# Shaping a nanobody against an Hpt domain

The target is an Hpt (histidine phosphotransfer) domain-containing protein from Oscillibacter sp. Its site is mostly helical and mixes hydrophobic side chains with polar and charged ones.

Target sequence: MTLDQFYRAVGGTAAEAAPRLGGADHALRFLRLFPLDDSFPQLSEALGRGDVQTAFRAAHTLKGVAANLGLERLRALASDMTECLRRGDLSGAQARLAETETAYRRVLAALEELK

Starting nanobody: EVQLVESGGGLVQPGGSLRLSCAASGRTFSIKAMGWFRQAPGKGRELVASILVIDGYTYYPDSVEGRFTISRDNAKRMVYLQMNSLRAEDTAVYYCAASKTYLLPAGENYWGQGTQVTVSS

Predicted starting complex, target first:
């Protein structure tokens, strides 16, 4: 799987990530490290126990990481959850978790095929 | 939580060298990345070096690549920035940063108070 095929599969673009991270090689290095980010697991766990503050921080981190890596679909979903949690809307965030998890796991699966 | 204290700033002539130090204390077990940012007057903070805790991977923007080196002494909880071939445009307040995420620019960072570096003849 090429980098272009990767971004097409996950709903994103390299265009914003490469300039921000100092070129395509650095962007690719950080992209391959994405599985080390634990903000989605932390978000899912915090929502499961109703911990809005922890969920907010996790969603906000996931949004920032996705933005810097050009993972636009995941960034948008994390942003929506962040805004729900900012206003204390736990139910709104919980309603968005399944779609966000699907996008997250699609990134992880596509990374395993990325050369 | 995590406290960061910088030292080593000062006045140096163009072409000179400085070594900045950052001492970390507190609950550092969750830190995944550390690094250095700088802020010149009237500008925003910019990353100048980062290091991953897990494997020591380092990153530098083009503006300092080949002149600055970040290193870490895990036993002493220290992070260093060796700055060589300094230029007037390197003049800034330098901040140590630490993050719970591996991608330092994306993280909500812990910050030190900053140390002034001035490059002037």
């Amino acid at each position: 799987m090429t980098l272009d095929q990767f971004y097409r599969a996950v709903g994103g673009t390299a265009a914003e990530a490469a300039p921000r991270l100092g070129g395509a090689d650095h962007a690719l290095r950080f992209l391959r490290l994405f599985p080390l980010d634990d903000s989605f697991p932390q978000l899912s766990e915090a929502l499961g126990r109703g911990d809005v503050q922890t969920a907010f921080r996790a969603a906000h981190t996931l949004k920032g990481v996705a933005a810097n890596l050009g993972l636009e679909r995941l960034r948008a979903l994390a942003s929506d959850m962040t805004e729900c949690l900012r206003r204390g809307d736990l139910s709104g965030a919980q309603a968005r978790l399944a779609e966000t998890e699907t996008a997250y796991r699609r990134v992880l699966a596509a990374l395993e095929e990325l050369k | 939580e995590v406290q960061l204290v910088e030292s080593g700033g000062g006045l140096v002539q163009p072409g000179g060298s400085l070594r900045l130090s950052c001492a970390a204390s507190g609950r550092t077990f969750s830190i995944k990345a550390m690094g250095w940012f700088r802020q010149a007057p009237g500008k925003g903070r910019e990353l100048v070096a980062s290091i991953l805790v897990i494997d020591g991977y380092t990153y530098y923007p083009d503006s300092v690549e080949g002149r600055f080196t970040i290193s870490r002494d895990n036993a002493k909880r220290m992070v260093y920035l060796q700055m060589n071939s300094l230029r007037a445009e390197d003049t800034a307040v330098y901040y140590c940063a630490a993050s719970k995420t591996y991608l330092l620019p994306a993280g909500e960072n812990y910050w030190g108070q900053g140390t002034q570096v001035t490059v002037s003849s």

Numbering runs sequentially along each chain, without an antibody scheme. The binder initially makes contact through Lys32 in CDR1, Asp55, Tyr57 and Tyr59 in CDR2, and Thr101, Tyr102, Leu103 and Ala106 in CDR3. All structures, and all verdicts on binding, are computed rather than measured. Each mutant is made from the running best, at first the starting nanobody.

## Tyr57→Ile

Briefly: what does Tyr57→Ile do to binding? Prediction: impairs it.

The binder's tyrosine hydrogen-bonds to target His26 and rests against Arg29 and Phe30. Isoleucine has neither ring nor hydroxyl, which may explain why the mutant finds no reliable pose.

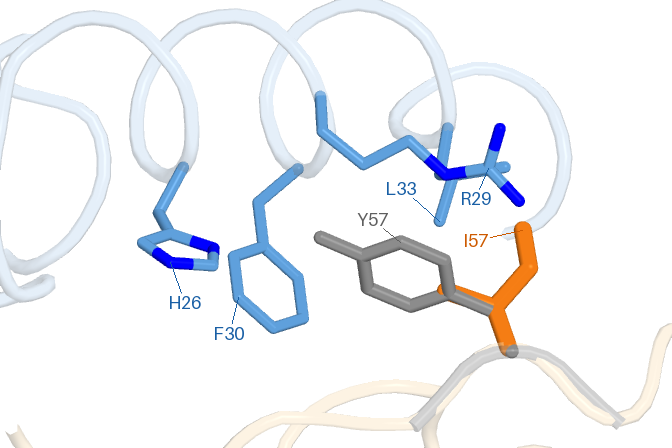
Tyr57→Ile overlaid on the earlier pose near His26, Arg29 and Phe30, with the old side chain gray, the new orange and target residues blue. Dashes in these pictures mark polar contacts in a single prediction; the description keeps to bonds found in a majority of the models.

## Asp55→Phe

Is the Asp55→Phe mutant worse at binding than the running best? Prediction: yes, far worse.

The binder's aspartate forms a salt bridge with target Arg29. Phenylalanine removes the charge and adds bulk; either could be why its docking is uncertain.

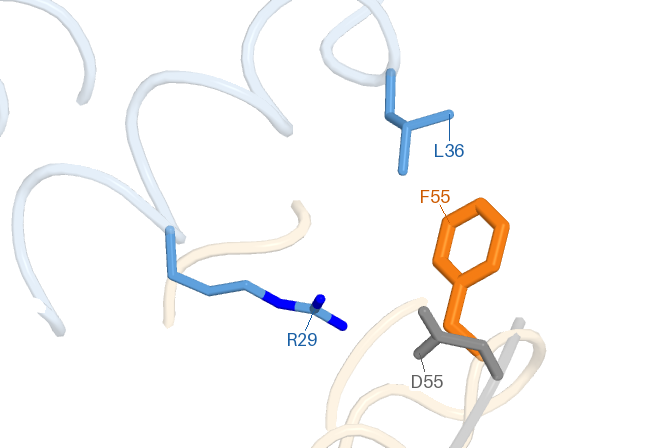
Asp55→Phe overlaid on the earlier pose beside target Arg29 and Leu36.

## Leu52→His + Tyr102→Trp

Does Leu52→His + Tyr102→Trp enhance affinity over the running best? Prediction: no, it is greatly diminished.

Binder Leu52 only grazes target Leu33, whereas Tyr102 nestles among Phe30, Leu33, Phe34 and Asp37, hydrogen-bonding to the phenylalanines' backbone. Tryptophan lacks that hydroxyl, but with paired replacements and no dependable pose, the cause stays open.

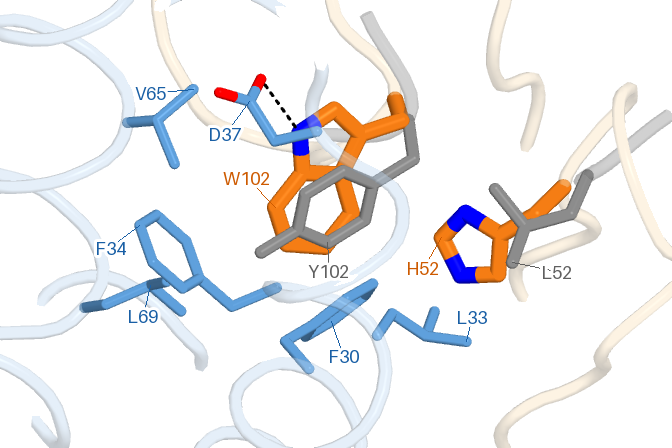
Leu52→His + Tyr102→Trp near target Phe30, Leu33, Phe34 and Asp37.

## Tyr59→Phe + Tyr102→Gln

What about Tyr59→Phe + Tyr102→Gln and binding? Prediction: the pair impairs it severely.

Binder Tyr59 lies against target Leu21, His26 and Phe30. Phenylalanine keeps that ring, while glutamine gives up the ring at 102. The latter seems the likelier problem, though neither is isolated and the pose is unresolved.

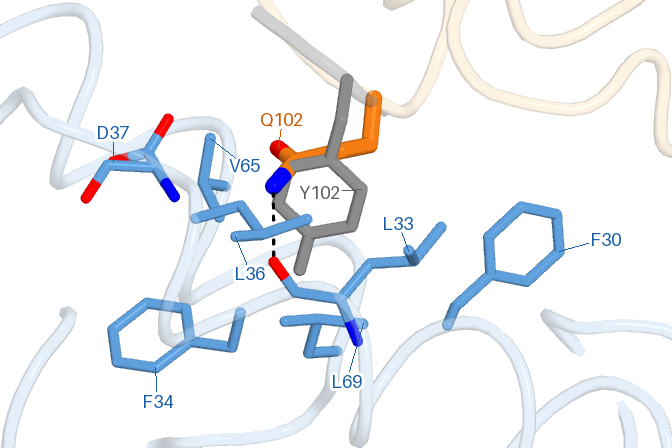
Tyr102→Gln among target Phe30, Leu33, Phe34 and Asp37.

## Tyr102→Trp + Leu103→Pro

Does Tyr102→Trp + Leu103→Pro bind worse than the running best? Prediction: no, better.

The pose shifts. Trp102 keeps the tyrosine's packing partners, extends to target Val65 and Leu69, and trades the old hydrogen bonds for one to Asp37. Pro103 retains the leucine's packing with Phe30 and Leu69 and adds Leu21. Both hydrogen-bond through their backbone to target Asn68, which binder Thr101 now also engages.

The binder loses its salt bridges from Lys32 to Asp38 and Asp55 to Arg29, and Tyr57's hydrogen bond to His26. Broader hydrophobic burial, perhaps helped by proline stiffening the loop, plausibly outweighs this. The pair shares the credit and is carried forward.

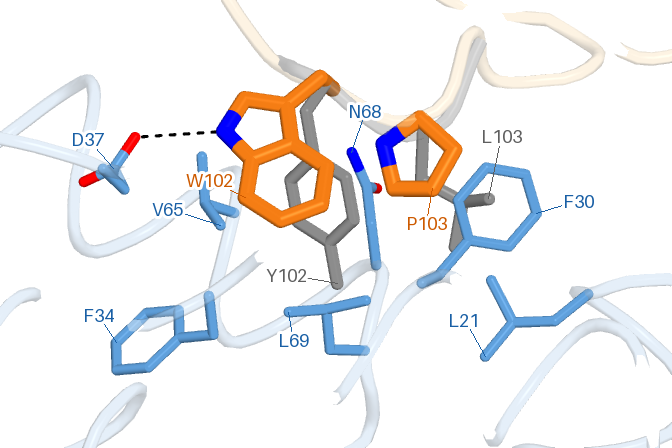
Tyr102→Trp + Leu103→Pro near target Phe30, Asp37, Asn68 and Leu69, with the earlier binder overlaid on the mutant's pose.

## Lys100→Asp + Trp102→His

Does Lys100→Asp + Trp102→His show enhanced affinity? Prediction: no, sharply diminished.

Binder Lys100 merely brushes target Thr61, and aspartate reverses its charge. Histidine, smaller and more polar than tryptophan, probably fills the hydrophobic pocket poorly. No trustworthy pose emerges, and either replacement could contribute.

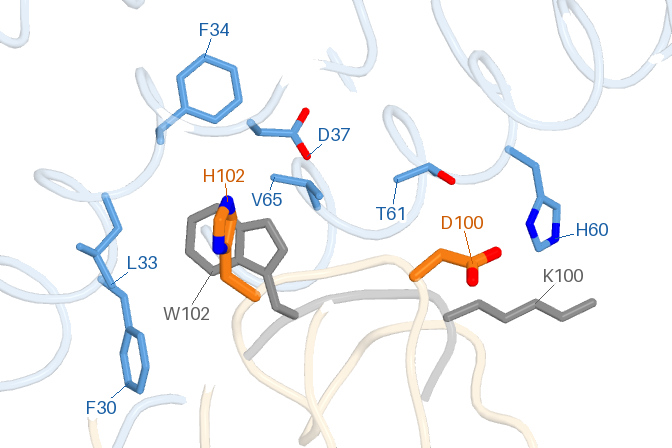
Lys100→Asp + Trp102→His near target Phe30, Asp37, His60 and Thr61.

## Leu52→His

Briefly: Leu52→His and binding? Prediction: it improves it.

Where leucine skims target Phe30 and Leu33, histidine settles against Phe30, plausibly a favorable meeting of rings. Binder Ile54 also gains contact with Leu33. His52 is kept. It fared badly with Trp102 when position 103 was still leucine, so context evidently matters.

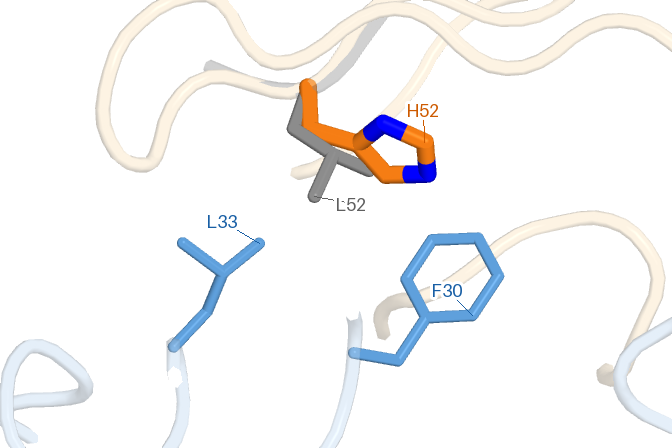
Leu52→His beside target Phe30 and Leu33.

## Tyr57→Val + Ala106→Tyr

Is the Tyr57→Val + Ala106→Tyr mutant a weaker binder than the running best? Prediction: yes, much weaker.

Binder Tyr57 now spans target Arg29, Phe30 and Leu33; valine reaches only Leu33. Tyr106 gives up alanine's contact with target Asn68 and only grazes Pro19, Arg20 and Gly22. Binder Tyr59 gains a hydrogen bond to His26, but Ile54 leaves Leu33. Lost packing seems to dominate.

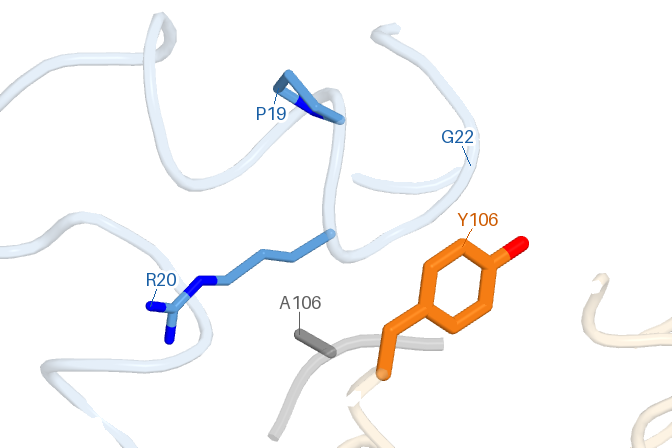
Ala106→Tyr near target Pro19, Arg20 and Gly22, with the earlier binder overlaid on the mutant's pose.

## Asp55→Asn + Tyr59→Val

Does Asp55→Asn + Tyr59→Val raise affinity? Prediction: no, it falls steeply.

Binder Asp55 is now at the fringe of target Leu33 and Leu36, while Tyr59 leans on His26 and Phe30. Losing that ring looks costlier than neutralizing the aspartate, but no credible pose is available to check this.

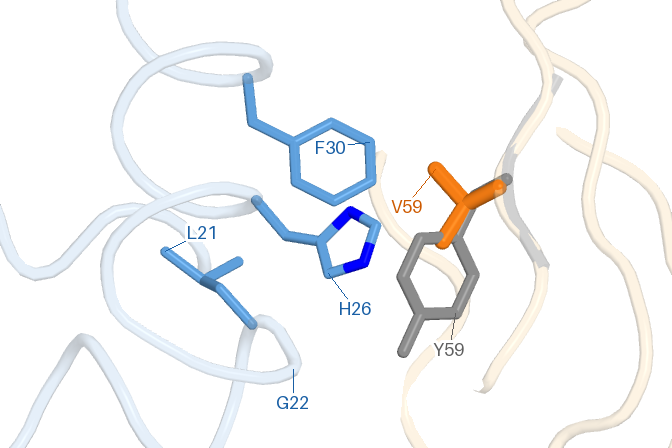
Tyr59→Val overlaid on the earlier pose near target Leu21, His26 and Phe30.

## Trp102→Phe + Pro103→Leu

How does Trp102→Phe + Pro103→Leu affect binding? Prediction: impairs it heavily.

Phenylalanine cannot donate tryptophan's hydrogen bond to target Asp37, and leucine removes proline's backbone constraint beside target Leu21, Phe30 and Leu69. Either change could explain the lack of a settled pose.

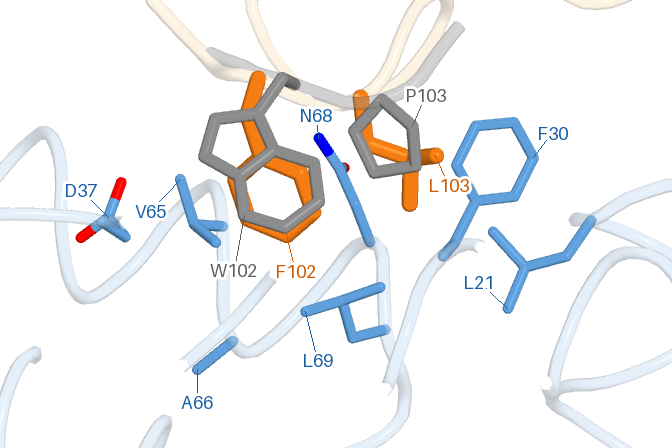
Trp102→Phe + Pro103→Leu overlaid on the earlier pose near target Phe30, Asp37, Asn68 and Leu69.

## Phe29→Ser + Pro105→Val

Is Phe29→Ser + Pro105→Val worse at binding than the running best? Prediction: no, it is better.

Binder position 29, in CDR1, makes no lasting target contact before or after. In CDR3, Pro105 touches target Leu21 and Phe30, whereas valine lies against Arg20 and Asn68. This may seat the loop better, though an indirect effect of serine remains possible. Both are carried forward.

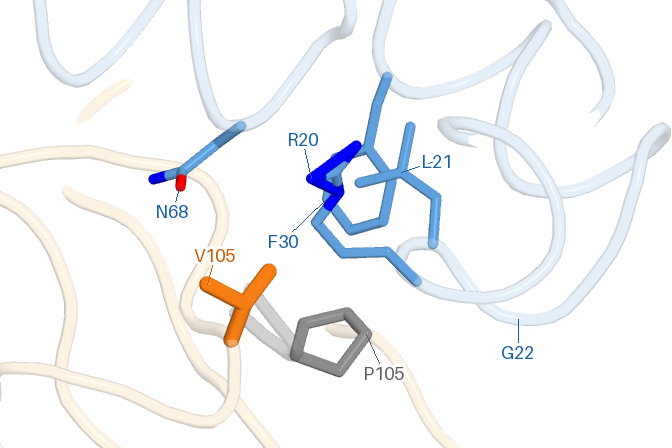
Pro105→Val near target Arg20, Leu21, Phe30 and Asn68.

## Tyr57→Met

Does Tyr57→Met show enhanced affinity over the running best? Prediction: no, greatly diminished.

Methionine scarcely reaches target Arg29 and gives up Phe30 and Leu33. Binder Asp55 also loses target Leu36, and Val105 loses Asn68. A flexible hydrophobic chain appears a poor substitute for a flat ring.

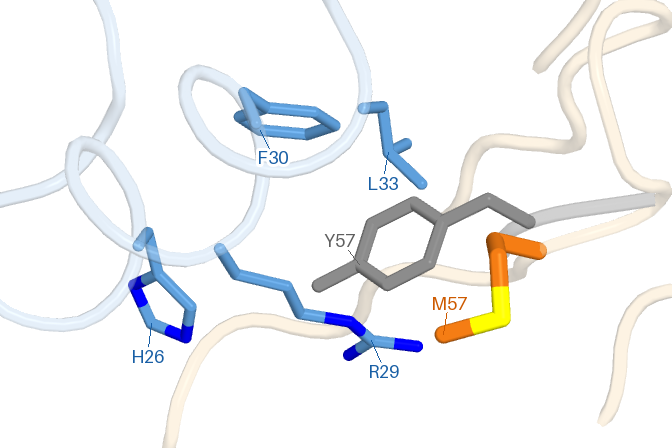
Tyr57→Met near target Arg29, Phe30 and Leu33.

## Tyr57→Asp

Briefly: Tyr57→Asp and binding? Prediction: it impairs it.

Aspartate forms a salt bridge with target Arg29 but abandons Phe30 and Leu33. Binder Tyr59 swaps His26 for Arg29, and Asp55 loses Leu36. The charge pair apparently cannot repay the ring's packing.

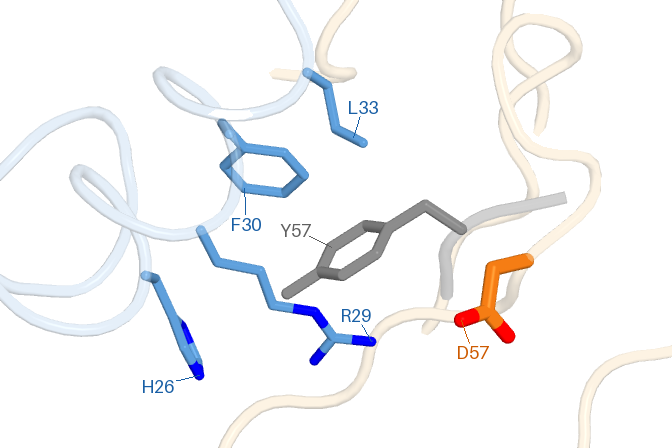
Tyr57→Asp near target His26, Arg29 and Phe30.

## Tyr57→Ile + Trp102→Tyr

Does Tyr57→Ile + Trp102→Tyr bind worse than the running best? Prediction: yes, far worse.

The binder loses a ring at 57 and shrinks the one at 102, both neighbors of target Phe30 and Leu33, and its placement becomes uncertain. Isoleucine alone was unfavorable earlier, so tyrosine's share is unclear.

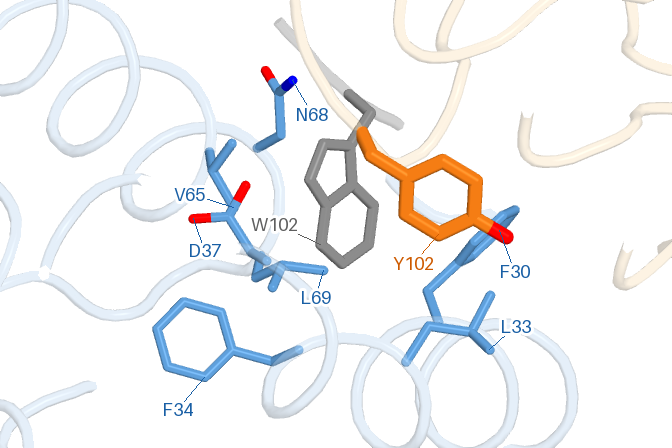
Trp102→Tyr among target Phe30, Phe34, Asp37 and Val65.

## Asp55→Trp

Does Asp55→Trp enhance affinity? Prediction: no, it is diminished.

By now the binder's aspartate rests on target Leu36, and tryptophan adds Leu33 and Asp37. However, binder His52 loses Phe30, and Ile54 loses Leu33 and Leu36. The bulky ring seems to displace its neighbors.

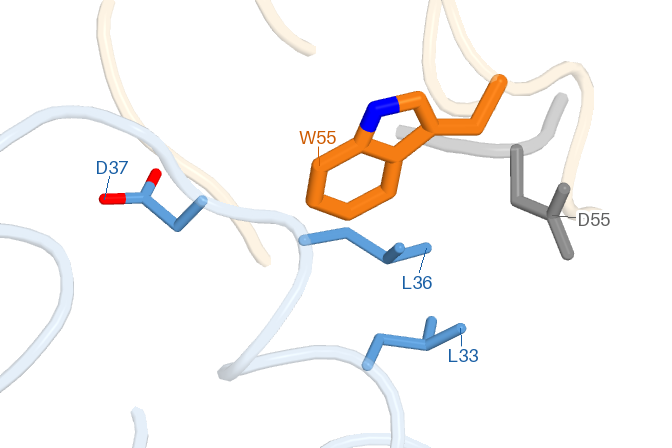
Asp55→Trp beside target Leu33, Leu36 and Asp37.

## Pro103→Phe

What does Pro103→Phe do to binding? Prediction: impairs it severely.

The binder's proline fits against target Leu21, Phe30 and Leu69, its backbone bonded to Asn68. Phenylalanine yields no convincing pose, perhaps because it is too large or frees the backbone.

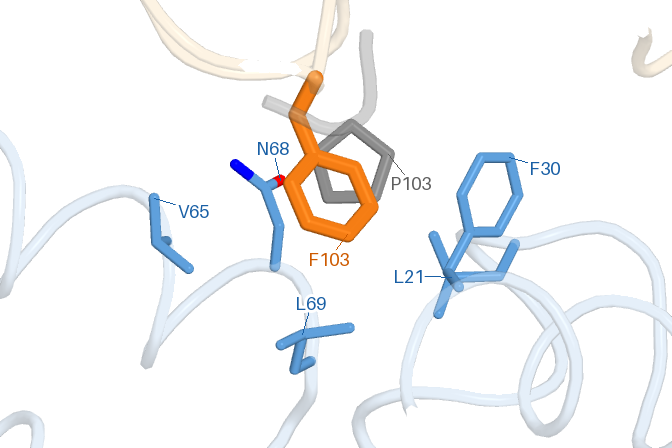
Pro103→Phe near target Leu21, Phe30, Asn68 and Leu69.

## Lys100→Arg + Trp102→Phe

Is Lys100→Arg + Trp102→Phe worse at binding than the running best? Prediction: yes, much worse.

Arginine, like lysine, only brushes target Thr61. Phe102 keeps most of tryptophan's contacts but loses Phe30 and the hydrogen bond to Asp37, while binder His52 and Ile54 lose packing. Binder Lys32 regains its salt bridge to Asp38 and Thr101 meets Val65, apparently without compensating. The smaller ring is the likelier cause, though it is not isolated.

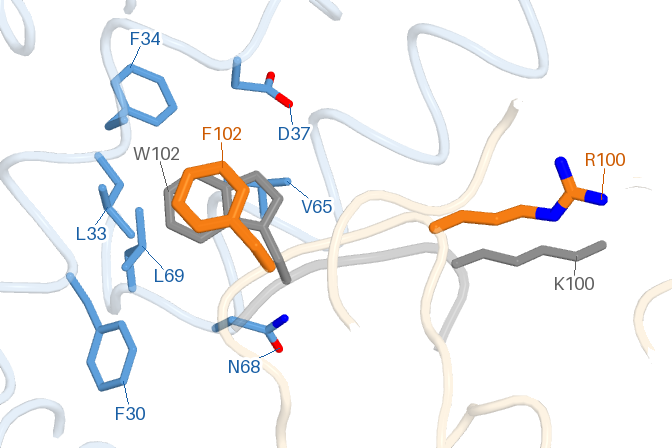
Lys100→Arg + Trp102→Phe near target Phe30, Asp37, Val65 and Leu69.

## What this target wants

The overall best carries Phe29→Ser + Leu52→His + Tyr102→Trp + Leu103→Pro + Pro105→Val. Its interface is modelled with confidence, and it is predicted to bind far better than the start.

Final nanobody: EVQLVESGGGLVQPGGSLRLSCAASGRTSSIKAMGWFRQAPGKGRELVASIHVIDGYTYYPDSVEGRFTISRDNAKRMVYLQMNSLRAEDTAVYYCAASKTWPLVAGENYWGQGTQVTVSS

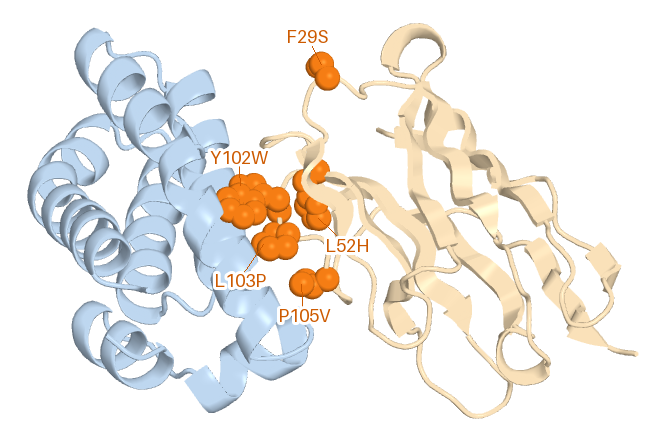
The final complex, with the target pale blue, the binder pale orange and side chains that differ from the start as orange spheres.

The predictions favor a binder built around target Phe30 and its hydrophobic neighbors. In CDR3, they favor tryptophan at 102, covering that surface and hydrogen-bonding to target Asp37, paired with compact, rigid proline at 103. Their backbones and Thr101 hydrogen-bond to target Asn68, with Val105 packed alongside.

In CDR2, they favor rings near target Phe30: histidine at 52, tyrosine at 57 and, on less direct evidence, tyrosine at 59. A small residue at 55 seems to leave room for Ile54 against target Leu33 and Leu36.

They disfavor non-aromatic replacements at 57, bulky rings at 55 or 103, and, though tested only in pairs, smaller side chains in place of Trp102. A salt bridge at the rim does not appear worth the loss of central packing.